The target was an antitoxin from Legionella.

Target sequence: MKTVSYTNMREHLAEIMEEVAQGEEICFTRKGHEPFIFKKVRTPTDQELEVAKKLKREKTIAKLKARHEKTLDLLADK

Starting minibinder sequence: SNDPNEPITEAAERLFAEGMKLFVAAVKKGDKVIADKAKATFRKLPISDKKEFIELLVKTARRNKMSKNYLDLLAELQAL

Here is the predicted structure of the unmutated complex.
């Protein structure tokens, strides 16, 4: 994790923000303050969201299938 | 649409479970009204979930001797 001072941040904000946009996490320091973490708030892409939704749905359906399998077998030859 | 992590997945889960309950009840009772409700619920499922629903019913029928009510309703769902 890269460390930058308040002065360096102020002088190079655009460059540092571009580094953060690329995924860099920055420890920002200022006299009289405890350090801060500067990182982008990551918003998942539409594709990542769709894959996660599909995967979660697949796991849920598998659980439901396993639960209902026993009930369906009980319909046989009773 | 919006929060992809939540409401849509739960809605599909509820539809799948409801469809199965209706299918089981329709087969047990031989009740056309319940069978029609099972078909209506099945129609609302996403295509991938419809495939999983049918797969489960087919696999069950392959390992068991299932009633005419079961096989008839399964055939109706496969035609949807």
């Amino acid at each position: 994790m890269k460390t930058v001072s308040y002065t360096n941040m102020r002088e190079h904000l655009a460059e540092i923000m571009e580094e953060v946009a690329q995924g860099e996490e920055i420890c920002f320091t200022r006299k009289g303050h405890e350090p801060f973490i500067f990182k982008k708030v990551r918003t998942p892409t539409d594709q990542e969201l769709e894959v996660a939704k599909k995967l979660k749905r697949e796991k849920t359906i598998a659980k439901l299938k396993a639960r209902h399998e026993k009930t369906l077998d009980l319909l046989a030859d009773k | 649409s919006n929060d992809p992590n939540e409401p849509i997945t739960e809605a599909a889960e509820r539809l799948f479970a409801e469809g199965m309950k209706l299918f089981v009840a329709a087969v047990k009772k031989g009740d056309k009204v319940i069978a029609d409700k099972a078909k209506a619920t099945f129609r609302k499922l996403p295509i991938s979930d419809k495939k999983e629903f049918i797969e489960l019913l087919v696999k069950t029928a392959r390992r068991n001797k299932m009633s005419k009510n079961y096989l008839d309703l399964l055939a109706e769902l496969q035609a949807l």

All structures and binding outcomes here were computed, and none was measured in an assay.

## Mutant 1: F16E, L56Y

The predicted effect of F16E and L56Y on affinity was detrimental. In the starting design, the first parent, binder F16 rested against target I61, L64 and K65, and binder L56 against target K65, E69 and L72. The mutant could not be placed reliably. A charge amid nonpolar contacts or an oversized ring could each have been responsible.

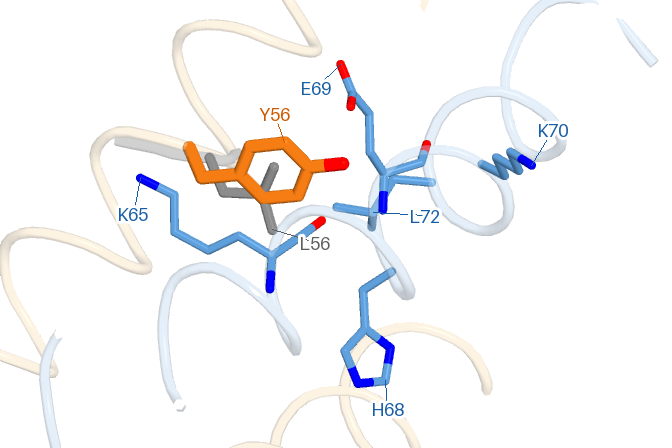
L56Y laid onto the parent's pose near target K65, H68, E69, K70 and L72, with the old side chain gray, the new one orange and the target blue. The close-ups each come from a single predicted structure, whose polar contacts are dashed; the text goes by what most predictions agree on, which may be fewer bonds.

## Mutant 2: E52G

Once the binder acquired E52G, the complex was expected to be about as stable as before. Glycine on helix 3 gave up a salt bridge to target K65 and most contact with target I61. Either these mattered little, or new packing from helix 1 onto target H68 and L72 compensated. The parent was kept.

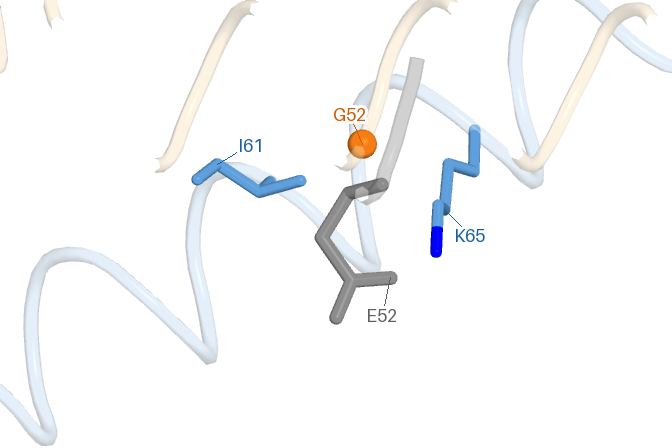
E52G beside target I61 and K65.

## Mutant 3: F16V, L56S

With F16V and L56S, predicted binding weakened. Both substitutions shrank side chains that had lain along the target helix, and no dependable pose emerged. Lost hydrophobic coverage was a plausible cause, though neither position could be singled out.

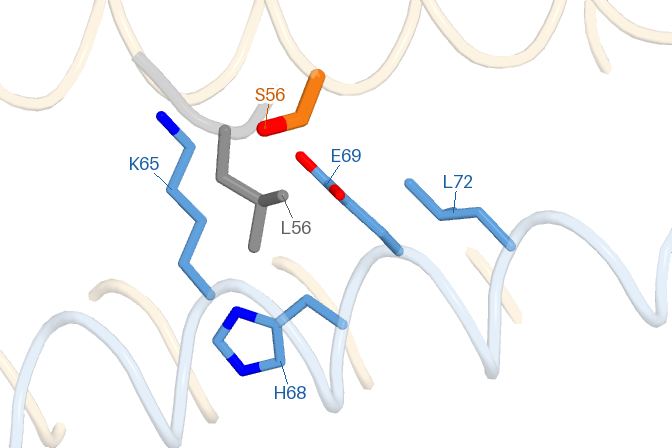
L56S beside target K65, H68, E69 and L72.

## Mutant 4: E6R, A17Y, M66V

Against this target, E6R, A17Y and M66V had essentially no computed effect. Binder R6 traded a salt bridge with target K56 for a backbone hydrogen bond to the similarly charged target R57. Binder Y17 reached target H68, while binder V66 kept target A76 but lost L75. Gains and losses may have cancelled, and the parent stayed.

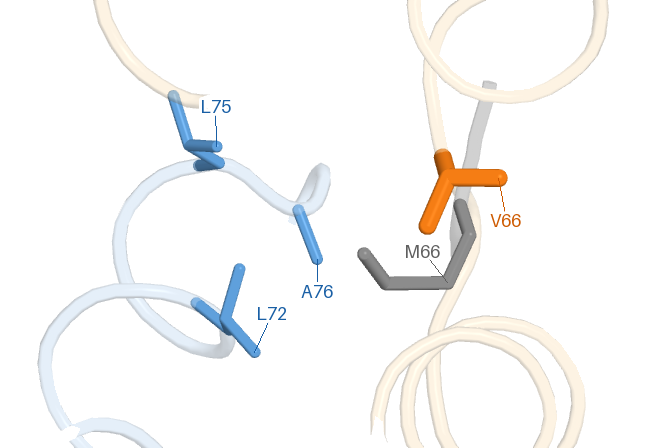
M66V beside target L72, L75 and A76.

## Mutant 5: N5K, L56V

The mutant carrying N5K and L56V roughly kept the parent's predicted strength, without replacing it. Binder K5, in the opening loop, only grazed the target. Binder V56 still met target K65 but no longer E69 or L72, suggesting that leucine's full reach was dispensable.

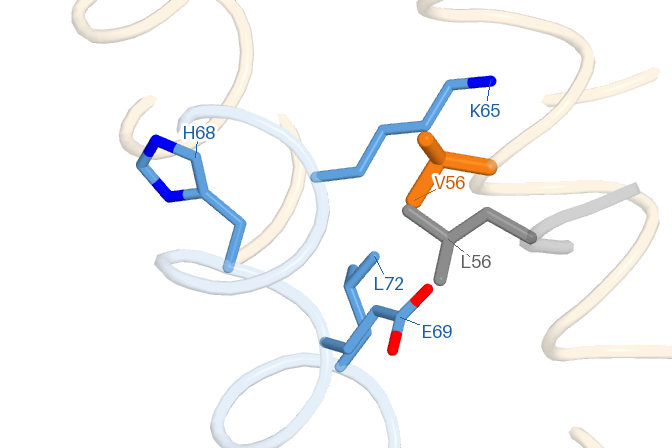
L56V beside target K65, H68, E69 and L72.

## Mutant 6: F16Y, N64R

F16Y with N64R was worth a look because it improved modelled binding. On helix 1, Y16 hydrogen-bonded to target H68 and the backbone of target L64, packing against both and leaving target I61 and K65. In the loop after helix 3, R64 turned a hydrogen bond with target D73 into a salt bridge. Either could have helped, and both entered the new parent.

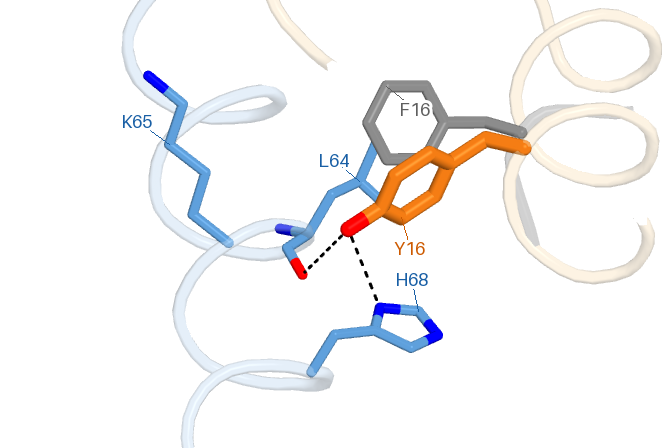
F16Y near target L64, K65 and H68, with the old binder laid onto the new pose.

## Mutant 7: F53W, K65G

F53W and K65G had a detrimental effect on predicted affinity. Binder F53 had touched target L64, but the larger tryptophan made no lasting contact. Binder K65 had held target D77 through packing and a hydrogen bond between backbones. Glycine lost both, perhaps by loosening the loop.

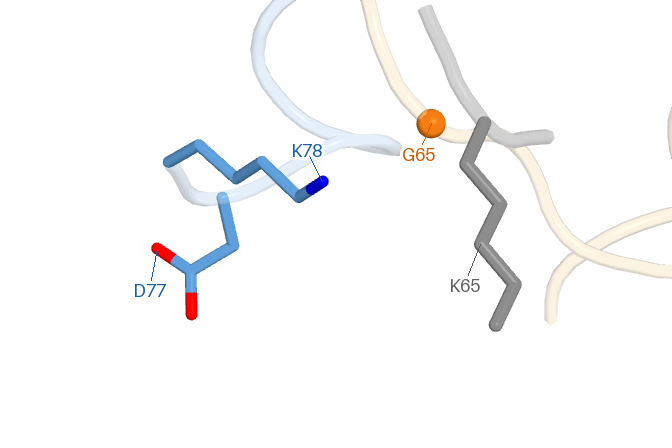
K65G beside target D77 and K78.

## Mutant 8: E6R, I8T, S48R

Given E6R, I8T and S48R, the complex was predicted to be less stable. The backbones of binder E6 and S48 had hydrogen-bonded to target R57, while binder I8 covered target R57, T60 and I61. The mutant's pose was uncertain, but added positive charge near an arginine and a smaller, polar residue at position 8 were both plausible liabilities.

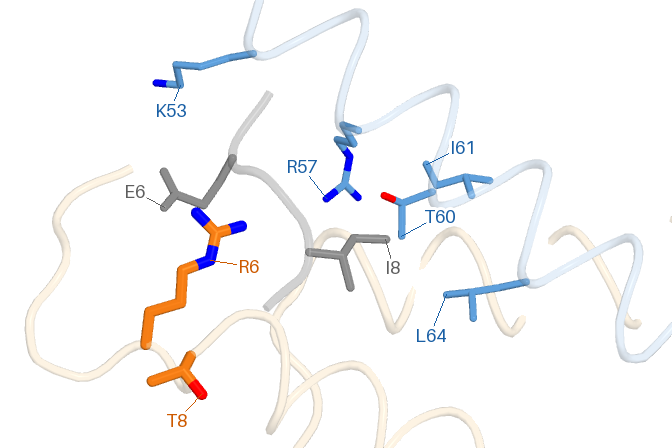
I8T and E6R laid onto the parent's pose near target K53, R57, T60, I61 and L64.

## Mutant 9: E13Q, V24T, Y70W

With E13Q, V24T and Y70W, computed binding weakened. Binder E13 had formed a salt bridge with target K63, which neutral glutamine cannot do. Binder V24 and Y70 had both leaned on target L75, where extra polarity or bulk may have fitted poorly. Without a trustworthy pose, the cause remained open.

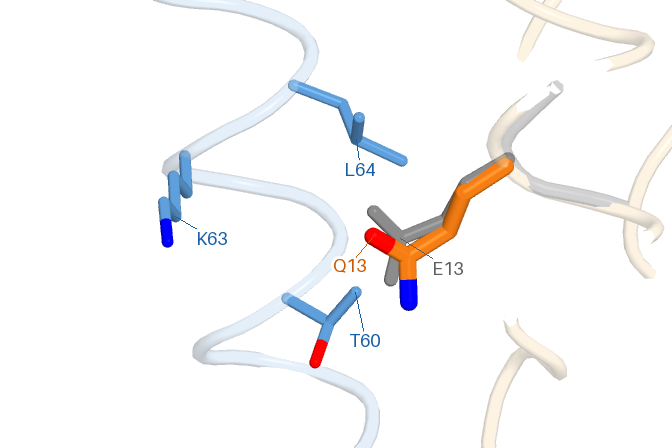
E13Q beside target T60, K63 and L64.

## Mutant 10: A17D

For this target, A17D was predicted to be favorable. Alanine on helix 1 had only brushed target H68. Aspartate hydrogen-bonded to that histidine and formed a salt bridge with target R67, so a short acidic side chain appeared to suit this basic patch. This mutant became the parent.

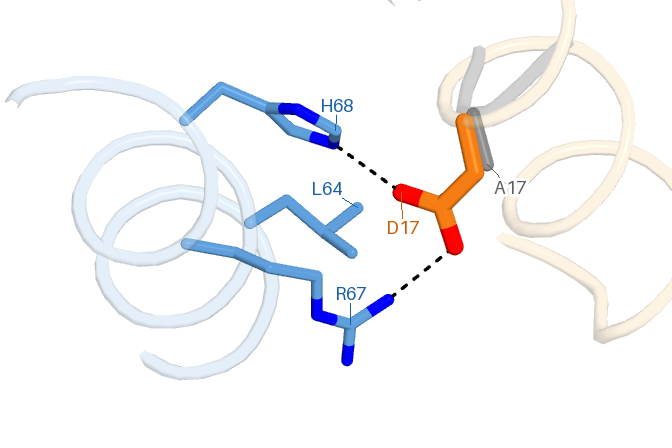
A17D beside target L64, R67 and H68.

## Mutant 11: Y16F

The Y16F mutant gained predicted strength over the parent and replaced it. The binder's ring still lay against target L64 and H68, but the hydrogen bond to the target backbone disappeared. With binder D17 now bonding to target H68 in tyrosine's place, the hydroxyl may no longer have repaid the cost of shedding water.

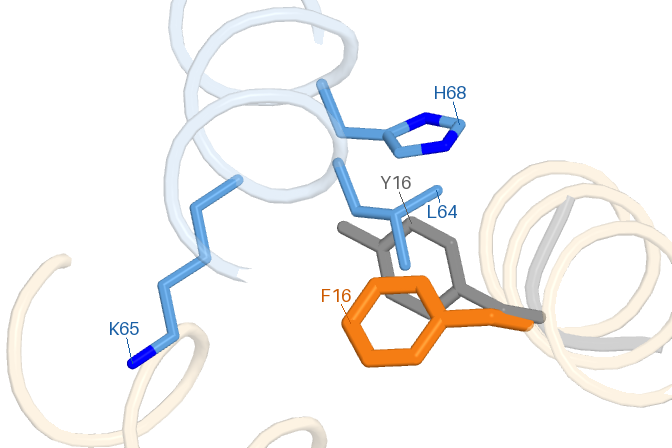
Y16F beside target L64, K65 and H68.

## Mutant 12: K28M

K28M was worth a look because it hardly moved predicted binding. Both side chains reached from helix 1 to target L75, suggesting that this contact relied on lysine's hydrocarbon stem more than its charge. The parent kept K28.

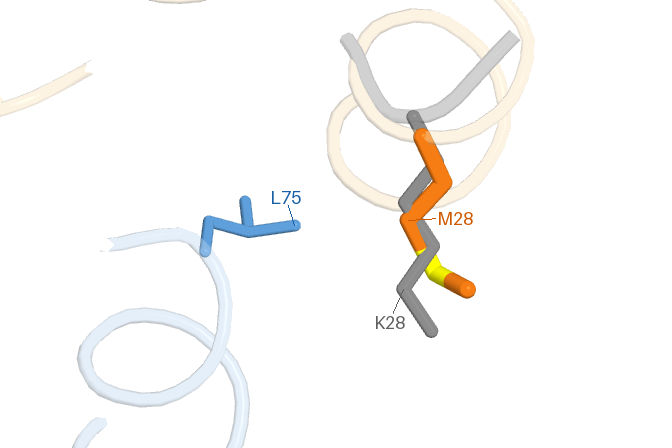
K28M beside target L75.

## Mutant 13: D49L, E52G, K59D

The computed effect of D49L, E52G and K59D on affinity was beneficial. Along helix 3, L49 exchanged a salt bridge with target R57 for hydrophobic contact with target L64, G52 lost the bridge to target K65, and position 59 still had no steady partner. Binder N5 also gained hydrogen bonds to target R57. The leucine offered a plausible explanation, but was never tested alone. All three substitutions were carried forward.

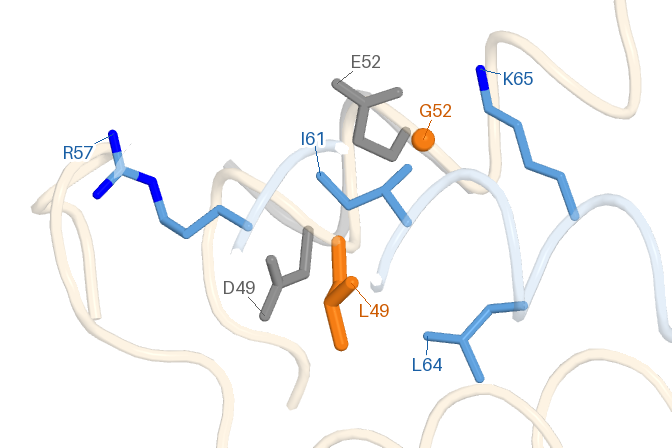
E52G and D49L beside target R57, I61, L64 and K65.

## Mutant 14: S48N, R64N

After S48N and R64N, the modelled complex was about as stable as before. Binder N48 merely skimmed target R57 and I61. In this parent, binder R64 touched target A76 without its earlier salt bridge, and asparagine kept that contact while hydrogen-bonding to target D73. Arginine therefore seemed inessential, although the parent was retained.

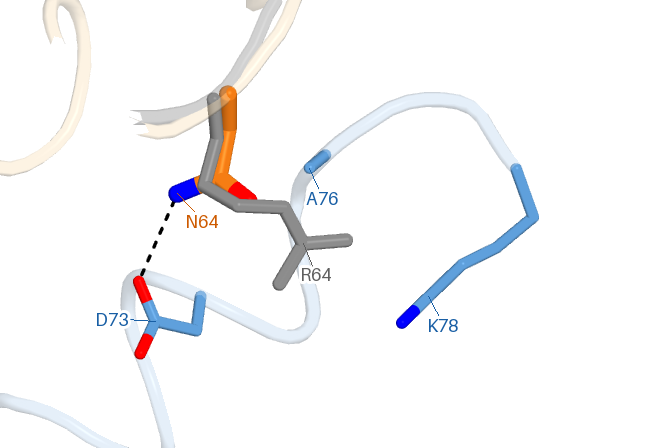
R64N beside target D73, A76 and K78.

## Mutant 15: E13Y, D17R, T60A

With E13Y, D17R and T60A, predicted binding weakened sharply. Helix 1 lost its salt bridges to target K63 and R67 and its hydrogen bond to target H68, and binder R17 put a positive charge beside target R67. Binder A60 still touched target L72, so the lost charge pairing looked the likelier cause.

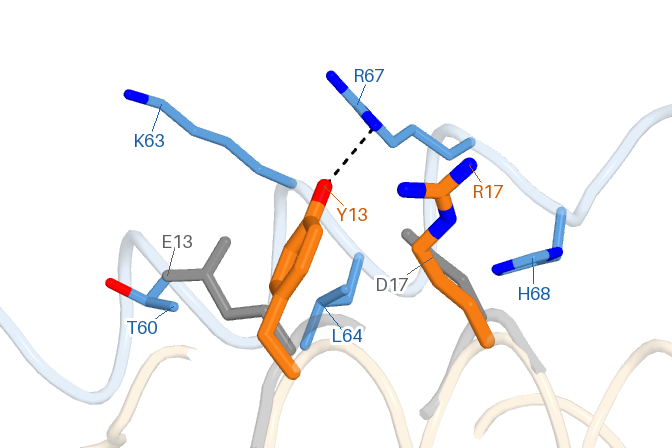
D17R and E13Y beside target T60, K63, L64, R67 and H68.

## Mutant 16: F16P

Against this target, F16P was computed to be strongly unfavorable. Proline kept contact with target L64 but lost H68, and binder N5 lost its hydrogen bonds to target R57. Besides removing the aromatic ring, proline probably distorted helix 1, since it cannot donate a backbone hydrogen bond.

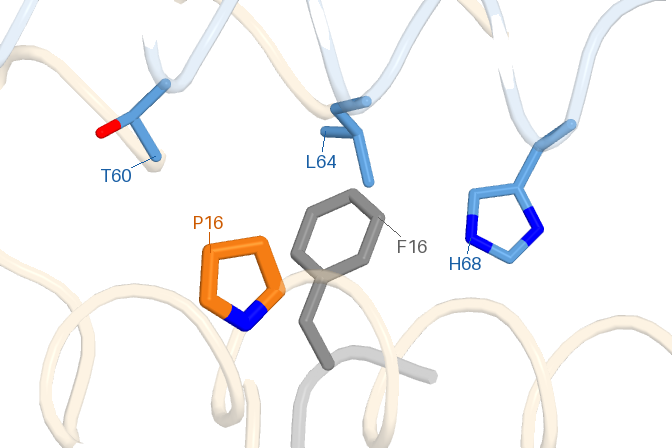
F16P beside target T60, L64 and H68.

## Mutant 17: N5D, Y70L

The mutant with N5D and Y70L roughly matched the parent's predicted strength. Binder D5 formed a salt bridge with target R57 and kept its backbone hydrogen bond, while binder L70 nearly lost touch with target L75. The changes may have offset each other, and neither was kept.

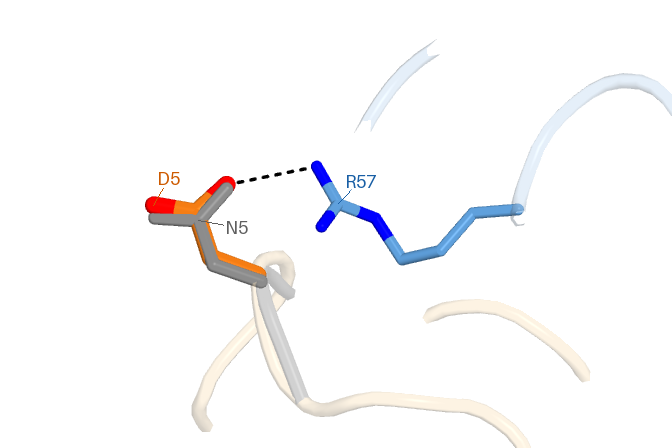
N5D beside target R57.

## What the predictions favored

The best design was mutant 13, predicted to bind far better than the start. It carried A17D, D49L, E52G, K59D and N64R.

Final sequence: SNDPNEPITEAAERLFDEGMKLFVAAVKKGDKVIADKAKATFRKLPISLKKGFIELLVDTARRRKMSKNYLDLLAELQAL

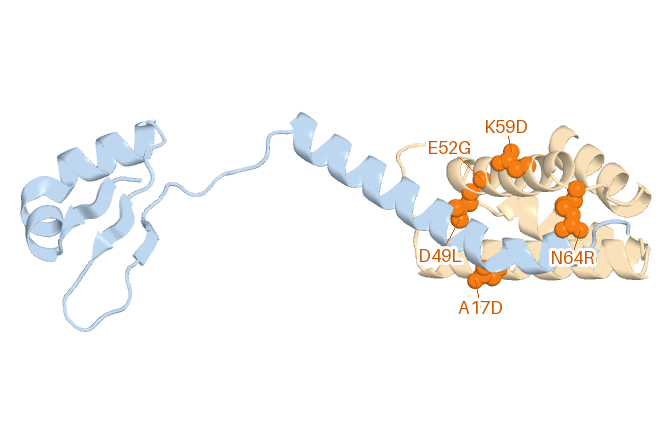
The final complex, with the target pale blue, the binder pale orange and side chains that differ from the start as orange spheres.

The predictions favored a hydrophobic face along the target helix. Binder I8 covered target I61, binder F16 and L49 met target L64, and binder M20, F23, L56 and L57 surrounded target L72. Binder V24, V27, M66 and Y70 gathered around target L75. Position 16 did best with an aromatic ring, preferably phenylalanine once D17 was present.

Around that face, they favored complementary charges: acidic binder E13 and D17 opposite target K63 and R67, with D17 the best supported, and basic binder R63 opposite target E69 and D73, though that position was never varied. Binder positions 28 and 52 tolerated the substitutions tried.

The clearest thing to avoid was proline at binder position 16. Combined substitutions also argued against a small or charged residue there, glycine at binder position 65, and positive charges facing target R57 or R67.